# Designing a minibinder against a putative acetyltransferase

The target is a putative acetyltransferase from Pseudomonadota, possibly one domain of a larger protein. The site combines a helix bearing arginines, neighbouring strands with exposed hydrophobic side chains, and adjoining loops. The 70-residue binder meets it mainly with its first helix and its first and fifth strands.

Target sequence: MTAPGIGHWVETNPSDFDDWDALLQLLGDCFAGMEGRIDPPSSLNHLTAADLARKSETGDLFLMRITGRPVACAFGLATPACYHVGKLAVAAPQRGQGMAREILDAAARAAGSHGLTCLEVQTRVELRENHRLFRRLGFSLVAGTSHAGHSRARSLTFRRAL

Starting binder: MLKDSEVMMRIIVESKEGKFLFERSYSGILYYLINGKIGKVPLSNDEFLEFVQSLNDLDREGKIKWYIAN

Predicted starting complex, target first:
């Protein structure tokens, strides 16, 4: 009768977290799931543990851990228009358990603390599952971009009003 | 076709048959220009995303190139 749904808690800027290599591994595992599906590839190929630590100092880190190990994360950054959430990742065994929703709900609270009224995410056009996920989570498509000189680098911007 | 302020997304498709322009309005209408004629079709956000996915599929198959021109 052991419940498989042990409670999941989103930690915002946890002061006791310093295992940036483990966090990089989580992101790298999620990038492996995108390999060959996007062109050009993600910039995650050049990401280091030090980059993640610095990103957590300039923005917000949202983290979920099981037995001390990162299983989901995102990085938030307040901008003048909207609260941007990037590097949203959920470890494959934990997918389908609402962790992305919990992280985005925590990001919504952080956005409110910064005086902002919307969340924003951006995802490559090739990643259909992300489009469906964000729509289910209450985001609406608001924009798209192509990068100059890289016509295949196409991204969609989704926003959720708070 | 649309004023820039009304366009949520402008898409250009290039194929062997030419260039095609699509513009998605904030009101949810997809406007398109084919053979000098302007057409329109209302699409939900889900339907528009499926249209975008069809462009991705055709691009992957080498049949078109497309980009967002906003």
């Amino acid at each position: 009768m052991t419940a498989p749904g042990i409670g999941h808690w989103v930690e915002t800027n946890p002061s006791d977290f310093d295992d940036w290599d483990a966090l990089l591994q989580l992101l790298g595992d999620c990038f492996a799931g995108m390999e060959g599906r996007i062109d050009p590839p993600s910039s995650l190929n050049h990401l280091t543990a030090a980059d993640l630590a610095r990103k957590s100092e300039t923005g917000d880190l949202f983290l979920m851990r099981i037995t001390g190990r990162p299983v989901a994360c995102a990085f938030g950054l307040a901008t003048p228009a909207c609260y941007h959430v990037g590097k949203l990742a959920v470890a494959a065994p934990q997918r389908g358990q609402g962790m992305a929703r919990e992280i985005l709900d925590a990001a919504a609270r952080a956005a409110g603390s910064h005086g902002l009224t919307c969340l924003e995410v951006q995802t490559r056009v090739e990643l259909r599952e992300n489009h469906r996920l964000f729509r289910r989570l209450g985001f609406s498509l608001v924009a798209g971009t192509s990068h100059a000189g890289h016509s295949r680098a196409r991204s969609l911007t989704f926003r959720r009003a708070l | 076709m649309l004023k820039d302020s009304e366009v949520m997304m402008r898409i250009i498709v290039e194929s062997k048959e030419g260039k095609f322009l699509f513009e998605r309005s904030y009101s949810g209408i997809l406007y398109y220009l084919i053979n000098g004629k302007i057409g329109k079709v209302p699409l939900s956000n889900d339907e528009f995303l499926e249209f975008v996915q069809s462009l991705n599929d055709l691009d992957r198959e080498g049949k078109i190139k497309w980009y967002i021109a906003n």

All structures and effects on binding here are a model's estimates, not measurements. Each mutant is compared with its parent, the best design so far. Substitutions always refer to the binder.

## D57E

Binder D57, on the helix, forms a salt bridge with target R128. What does D57E do to affinity?

Prediction: It lowers it sharply, and no reliable pose emerges. The charge is unchanged, so the bridge probably depends on aspartate's shorter reach.

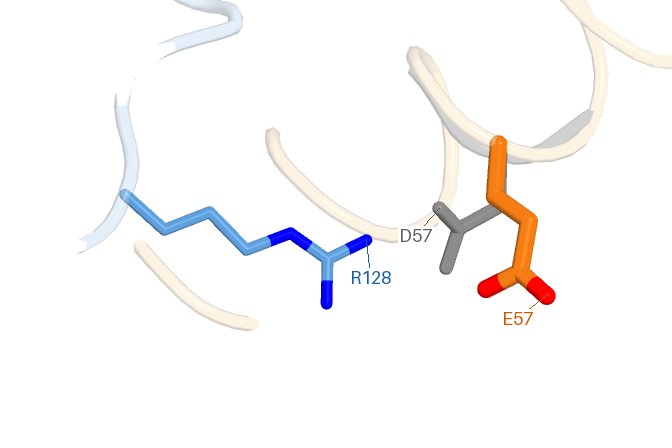
D57E placed on the parent's pose near target R128, with the old side chain gray, the new one orange and target residues blue. Throughout, dashed lines are the polar contacts of just the one model drawn; a bond that most other predictions lack is treated as absent in the text.

## V52T

Binder V52, also on the helix, only grazes target V125. Does binding rise after V52T?

Prediction: No, it falls steeply, with no dependable placement on the target. So light a contact hardly explains this, though threonine's hydroxyl may be unwelcome in hydrophobic surroundings.

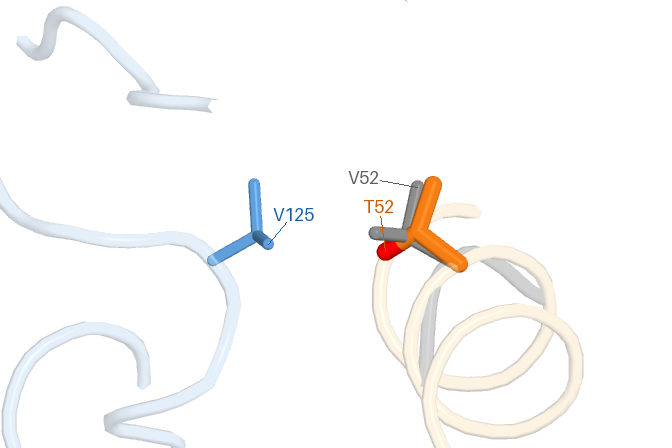
V52T placed on the parent's pose near target V125.

## Y67W

Binder Y67, on the fifth strand, rests against target S151. How does Y67W change binding?

Prediction: It leaves binding about as is. Tryptophan merely brushes target S146, S151 and R154, suggesting that this side chain contributes little. The parent stays.

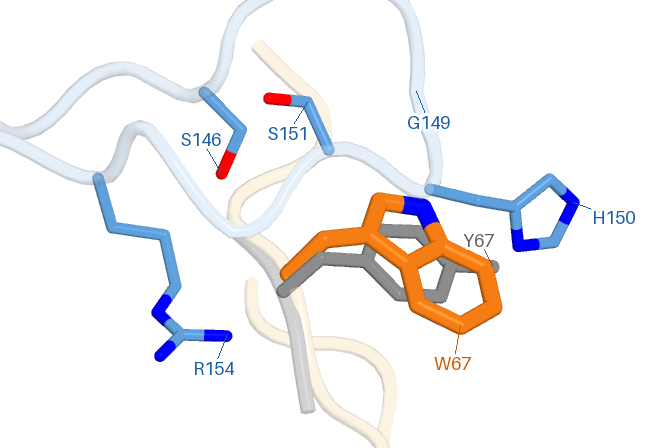
Y67W with target S146, S151 and R154.

## I68N

Binder I68, on the same strand, lies against target G144 and T145 and makes a backbone hydrogen bond to S146. Is binding gained or reduced with I68N?

Prediction: Greatly reduced, and the model cannot settle on a complex. Asparagine could offer the same backbone bond, so the likely problem is losing a hydrophobic cover for the target's strand.

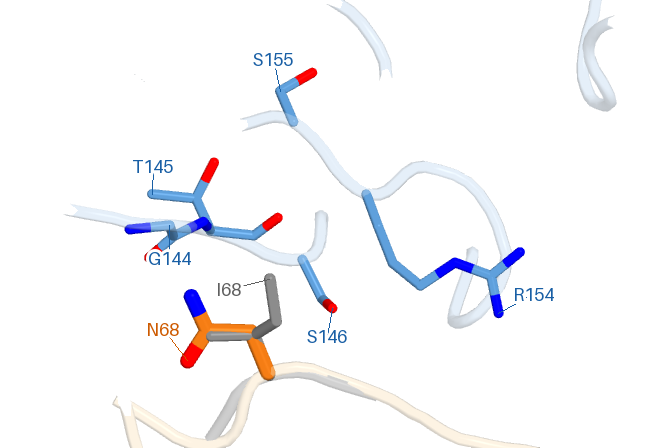
I68N placed on the parent's pose near target G144, T145 and S146.

## N56H/K65Q

On the binder's helix, N56 touches target V125 and hydrogen-bonds to its backbone, while K65, on the fifth strand, has no lasting target contact. Does N56H/K65Q undermine what the parent does well?

Prediction: No, it builds on it and becomes the parent. H56 lies against target V125 and E126, and Q65 grazes R152. Binder Q53 gives up hydrogen bonds to target V125 and R128, and binder M9 leaves target L156. The ring's broader contact may help, but this mutant alone cannot separate the substitutions.

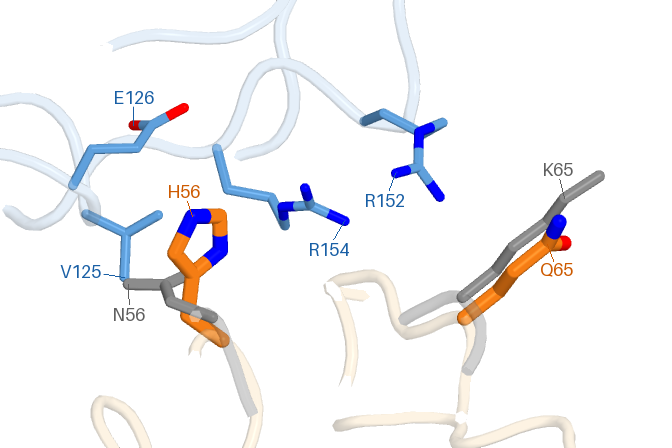
N56H/K65Q with target V125, E126 and R152.

## I68M

Binder I68 now touches target G144, T145 and R154, with its backbone bonded to S146. What does I68M do to affinity?

Prediction: It lowers it. Methionine keeps only the G144 contact, and binder N70 loses its hydrogen bond to that residue's backbone. Hydrophobicity alone seems insufficient, perhaps because a flexible chain fits this surface loosely.

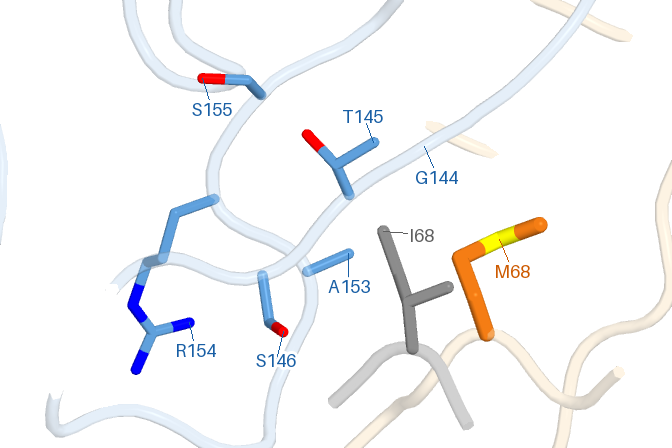
I68M with target G144, T145, S146 and R154.

## I68F

The parent retains I68 against target G144, T145 and R154. Does binding rise after I68F?

Prediction: Yes, it rises, and F68 is carried forward. Phenylalanine preserves those contacts and the S146 backbone bond while also reaching target L156. Binder M9 shifts from target G144 to V142. A broad, rigid ring probably fills the space left open by the target's glycine.

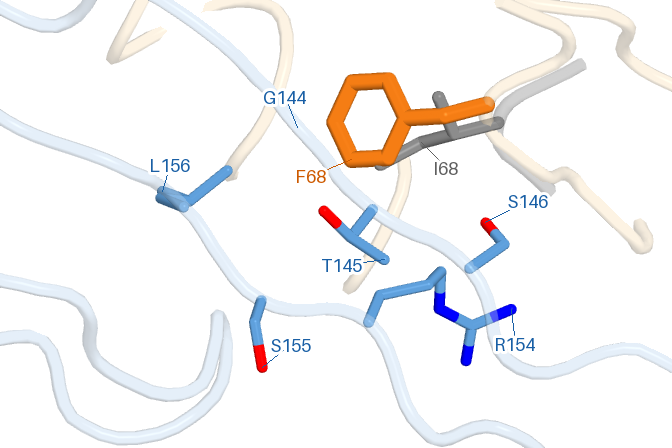
I68F with target G144, T145, R154 and L156.

## L49V/Q53E/D59E/W66Y

On the binder's helix, L49 contacts target H131, L141 and F158, Q53 hydrogen-bonds to R128 and H131, and D59 forms salt bridges with R152 and R154. Binder W66, on the fifth strand, touches target V125 and R154, with a backbone bond to the latter. How does L49V/Q53E/D59E/W66Y change binding?

Prediction: It boosts binding, and the whole set joins the parent. V49 adds target R135 to its contacts, and E53 keeps its hydrogen bonds while also leaning on H131. E59 and Y66 hold R154 but release R152 and V125, respectively. Elsewhere, binder V52 meets target L156, binder D46 settles against R135, and binder N45 switches its hydrogen bond from the L141 backbone to S140. Extra negative charge may suit this arginine-rich site, but no single substitution can take the credit.

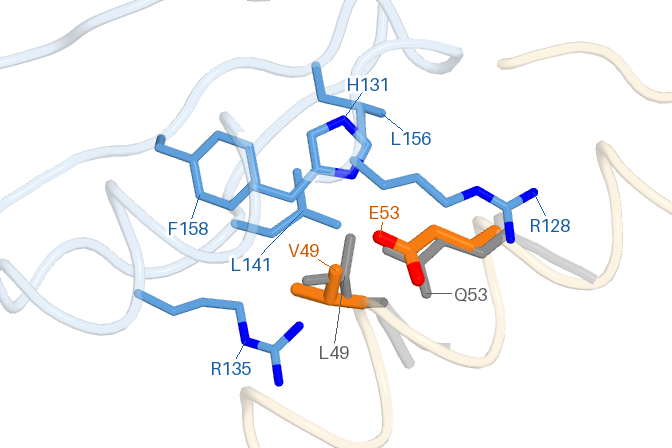
L49V and Q53E with target R128, H131, R135, L141 and F158.

## H56N

Binder H56 sits against target V125 and E126. Is binding gained or reduced with H56N?

Prediction: Reduced. Asparagine touches only V125. This reversal isolates position 56 and suggests that histidine's reach to E126 contributes to the earlier gain from N56H/K65Q.

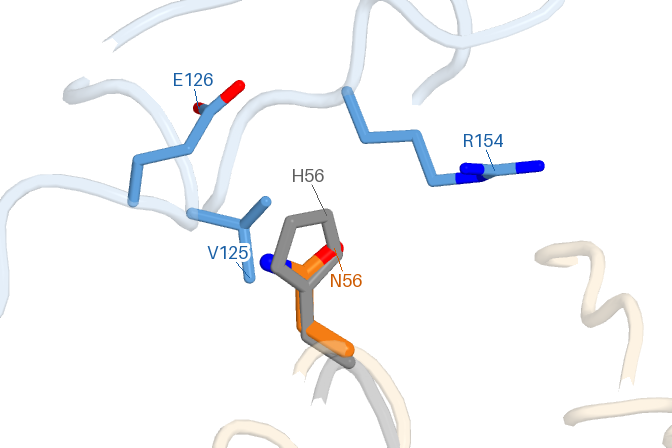
H56N with target V125 and E126.

## F68D

Binder F68 covers target G144, T145, S146, R154 and L156. Does F68D undermine what the parent does well?

Prediction: Yes, severely, leaving no trustworthy pose. Although target R154 is nearby, a small charged side chain apparently cannot replace the ring's hydrophobic surface.

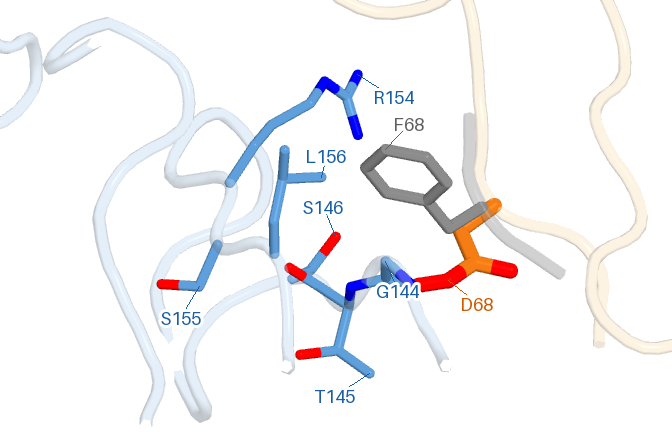
F68D placed on the parent's pose near target G144, R154 and L156.

## N45T

Binder N45, early in the helix, hydrogen-bonds to target S140. What does N45T do to affinity?

Prediction: It lowers it sharply. Threonine loses the bond and only skims target R135 and L141. A new salt bridge from binder E53 to target R132 does not compensate. Asparagine's longer amide probably reaches the target's strand where threonine cannot.

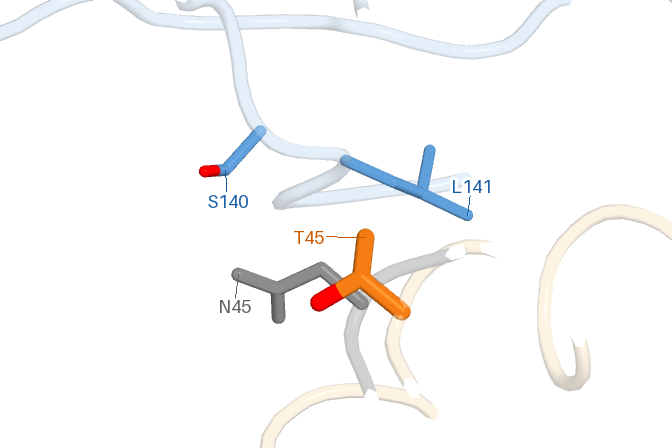
N45T with target S140 and L141.

## Y67R/F68I

Binder Y67 just brushes target S146, while F68 spans the patch from G144 to L156. Does binding rise after Y67R/F68I?

Prediction: No, it falls. R67 touches S146 just as lightly, and I68 no longer reaches L156, which binder V52 also leaves. Losing the ring is a likely cause, given the earlier I68F comparison, though arginine's share is unknown.

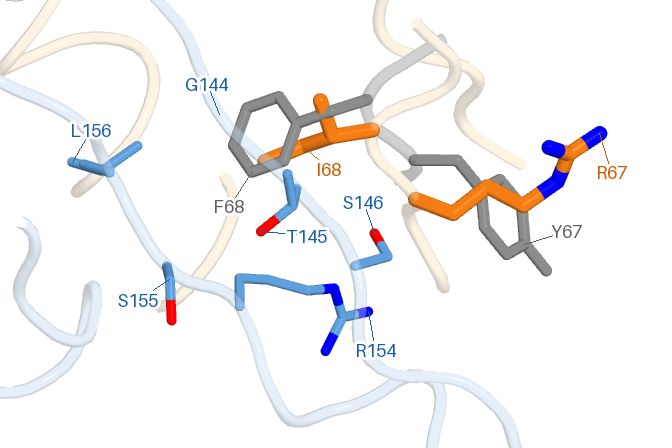
Y67R/F68I with target G144, S146, R154 and L156.

## Q65K

Binder Q65 makes no persistent contact with the target in this parent. How does Q65K change binding?

Prediction: It leaves binding essentially as is, and Q65 stays. Lysine finds no steady partner either, which further points to histidine as the useful part of N56H/K65Q.

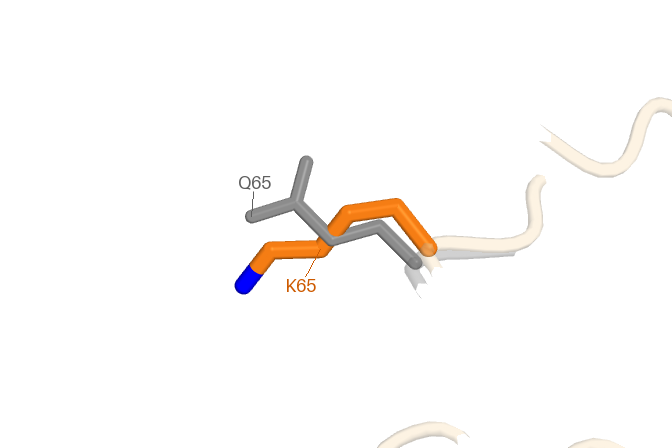
Q65K, with no target residue close enough to be drawn.

## H56D

Binder H56 still rests on target V125 and E126. Is binding gained or reduced with H56D?

Prediction: Greatly reduced, with no convincing complex. Aspartate removes the ring and would put negative charge near E126. Repulsion could explain why it fares worse than neutral asparagine.

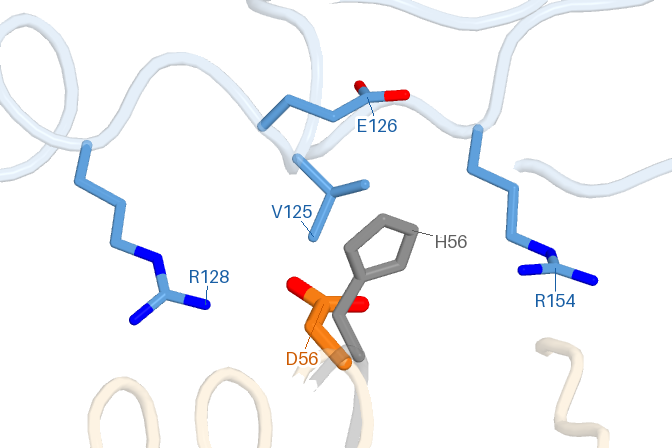
H56D placed on the parent's pose near target V125 and E126.

## E53R

Binder E53 nestles against target R128 and H131, hydrogen-bonding to H131 and, through a backbone link, to R128. Does E53R undermine what the parent does well?

Prediction: Yes, badly, and the binder's position becomes uncertain. A long, positive side chain is probably repelled by R128 and the neighbouring arginines.

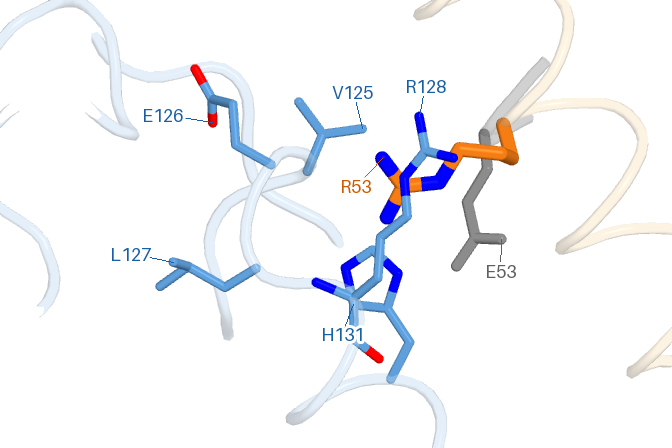
E53R placed on the parent's pose near target R128 and H131.

## E53Y/F68V

Binder E53 engages target R128 and H131, and F68 covers the strand patch that includes L156. What does E53Y/F68V do to affinity?

Prediction: It lowers it. Y53 reproduces glutamate's contacts, but V68 falls short of L156. Binder M9 moves from target L141, V142 and A143 toward G144 and L156, while binder M8 picks up L141. Reduced coverage at position 68 is plausible as a cause, although losing the charge at 53 may also matter.

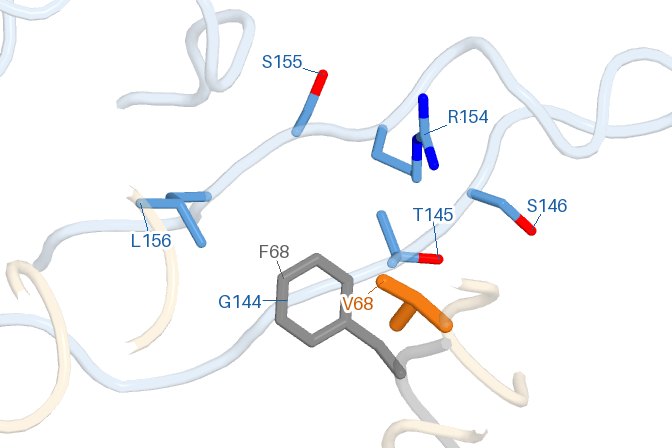
F68V, from E53Y/F68V, with target G144, T145, R154 and L156.

## E53H/F68S

The parent again has E53 against target R128 and H131, and F68 over G144 and L156. Does binding rise after E53H/F68S?

Prediction: No, it falls steeply, and no reliable pose remains. Serine fits the poor showing of small polar residues at position 68, but histidine's effect cannot be separated out.

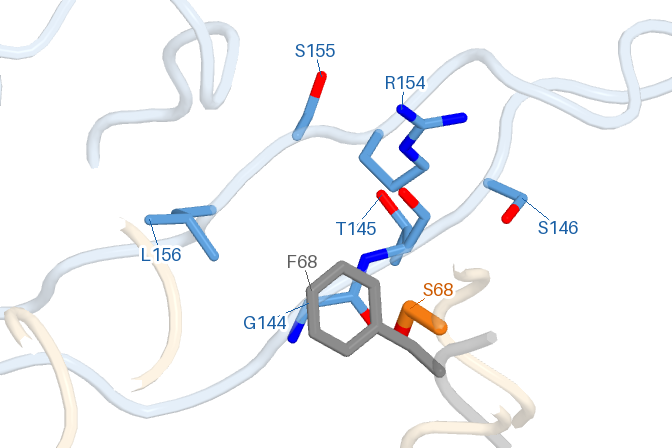
F68S, from E53H/F68S, placed on the parent's pose near target G144, R154 and L156.

## F48L

Binder F48, on the helix, leans on target L141. How does F48L change binding?

Prediction: It boosts binding, and L48 is kept. Leucine maintains the contact, binder M8 and N45 also close in on L141, and N45 moves its hydrogen bond from S140 to the L141 backbone. Binder M9 loses target V142, and binder V52 loses L156. The smaller side chain may let its neighbours fit more snugly around L141.

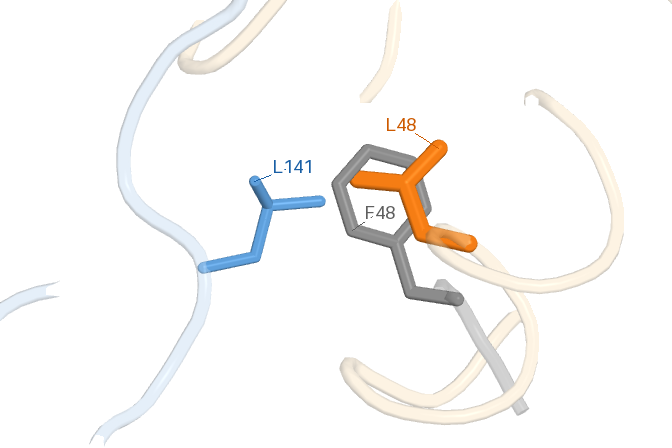
F48L with target L141.

## The resulting design

The best design overall carries F48L/L49V/Q53E/N56H/D59E/K65Q/W66Y/I68F. It is predicted to bind far better than the start, with a confidently modelled interface.

Final binder: MLKDSEVMMRIIVESKEGKFLFERSYSGILYYLINGKIGKVPLSNDELVEFVESLHDLEREGKIQYYFAN

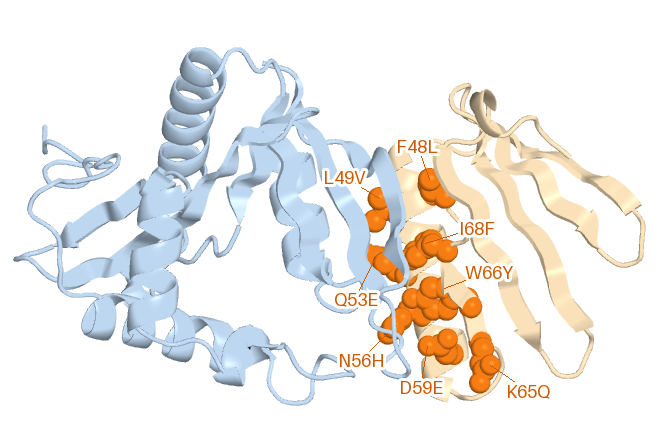
The whole final complex, with the target pale blue, the binder pale orange and side chains that differ from the start as orange spheres.

## What this target wants from a binder

The predictions favor hydrophobic cover for the target's strands. Phenylalanine does best among the residues tried at binder position 68, lying over target G144 and L156 while its backbone bonds to S146. Around target L141, leucine is preferred to phenylalanine at binder position 48, alongside M8, M9 and V49, with asparagine at 45 supplying a hydrogen bond.

The target's arginines are met by acids: binder D46 at R135, D57 at R128, and E59 at R152 and R154. Binder E53 fits against target R128 and H131, and binder Y66 makes backbone bonds to R152 and R154. Of these, only D57 has its preference isolated against a similar residue. Near target V125, the models favor valine at binder position 52 and histidine at 56, while positions 65 and 67 appear more tolerant.

The predictions argue against small polar residues or methionine at 68, arginine at 53, and aspartate at 56 beside target E126. They also warn against assuming that a conservative substitution is safe, since D57E, V52T and N45T each carry a large predicted cost.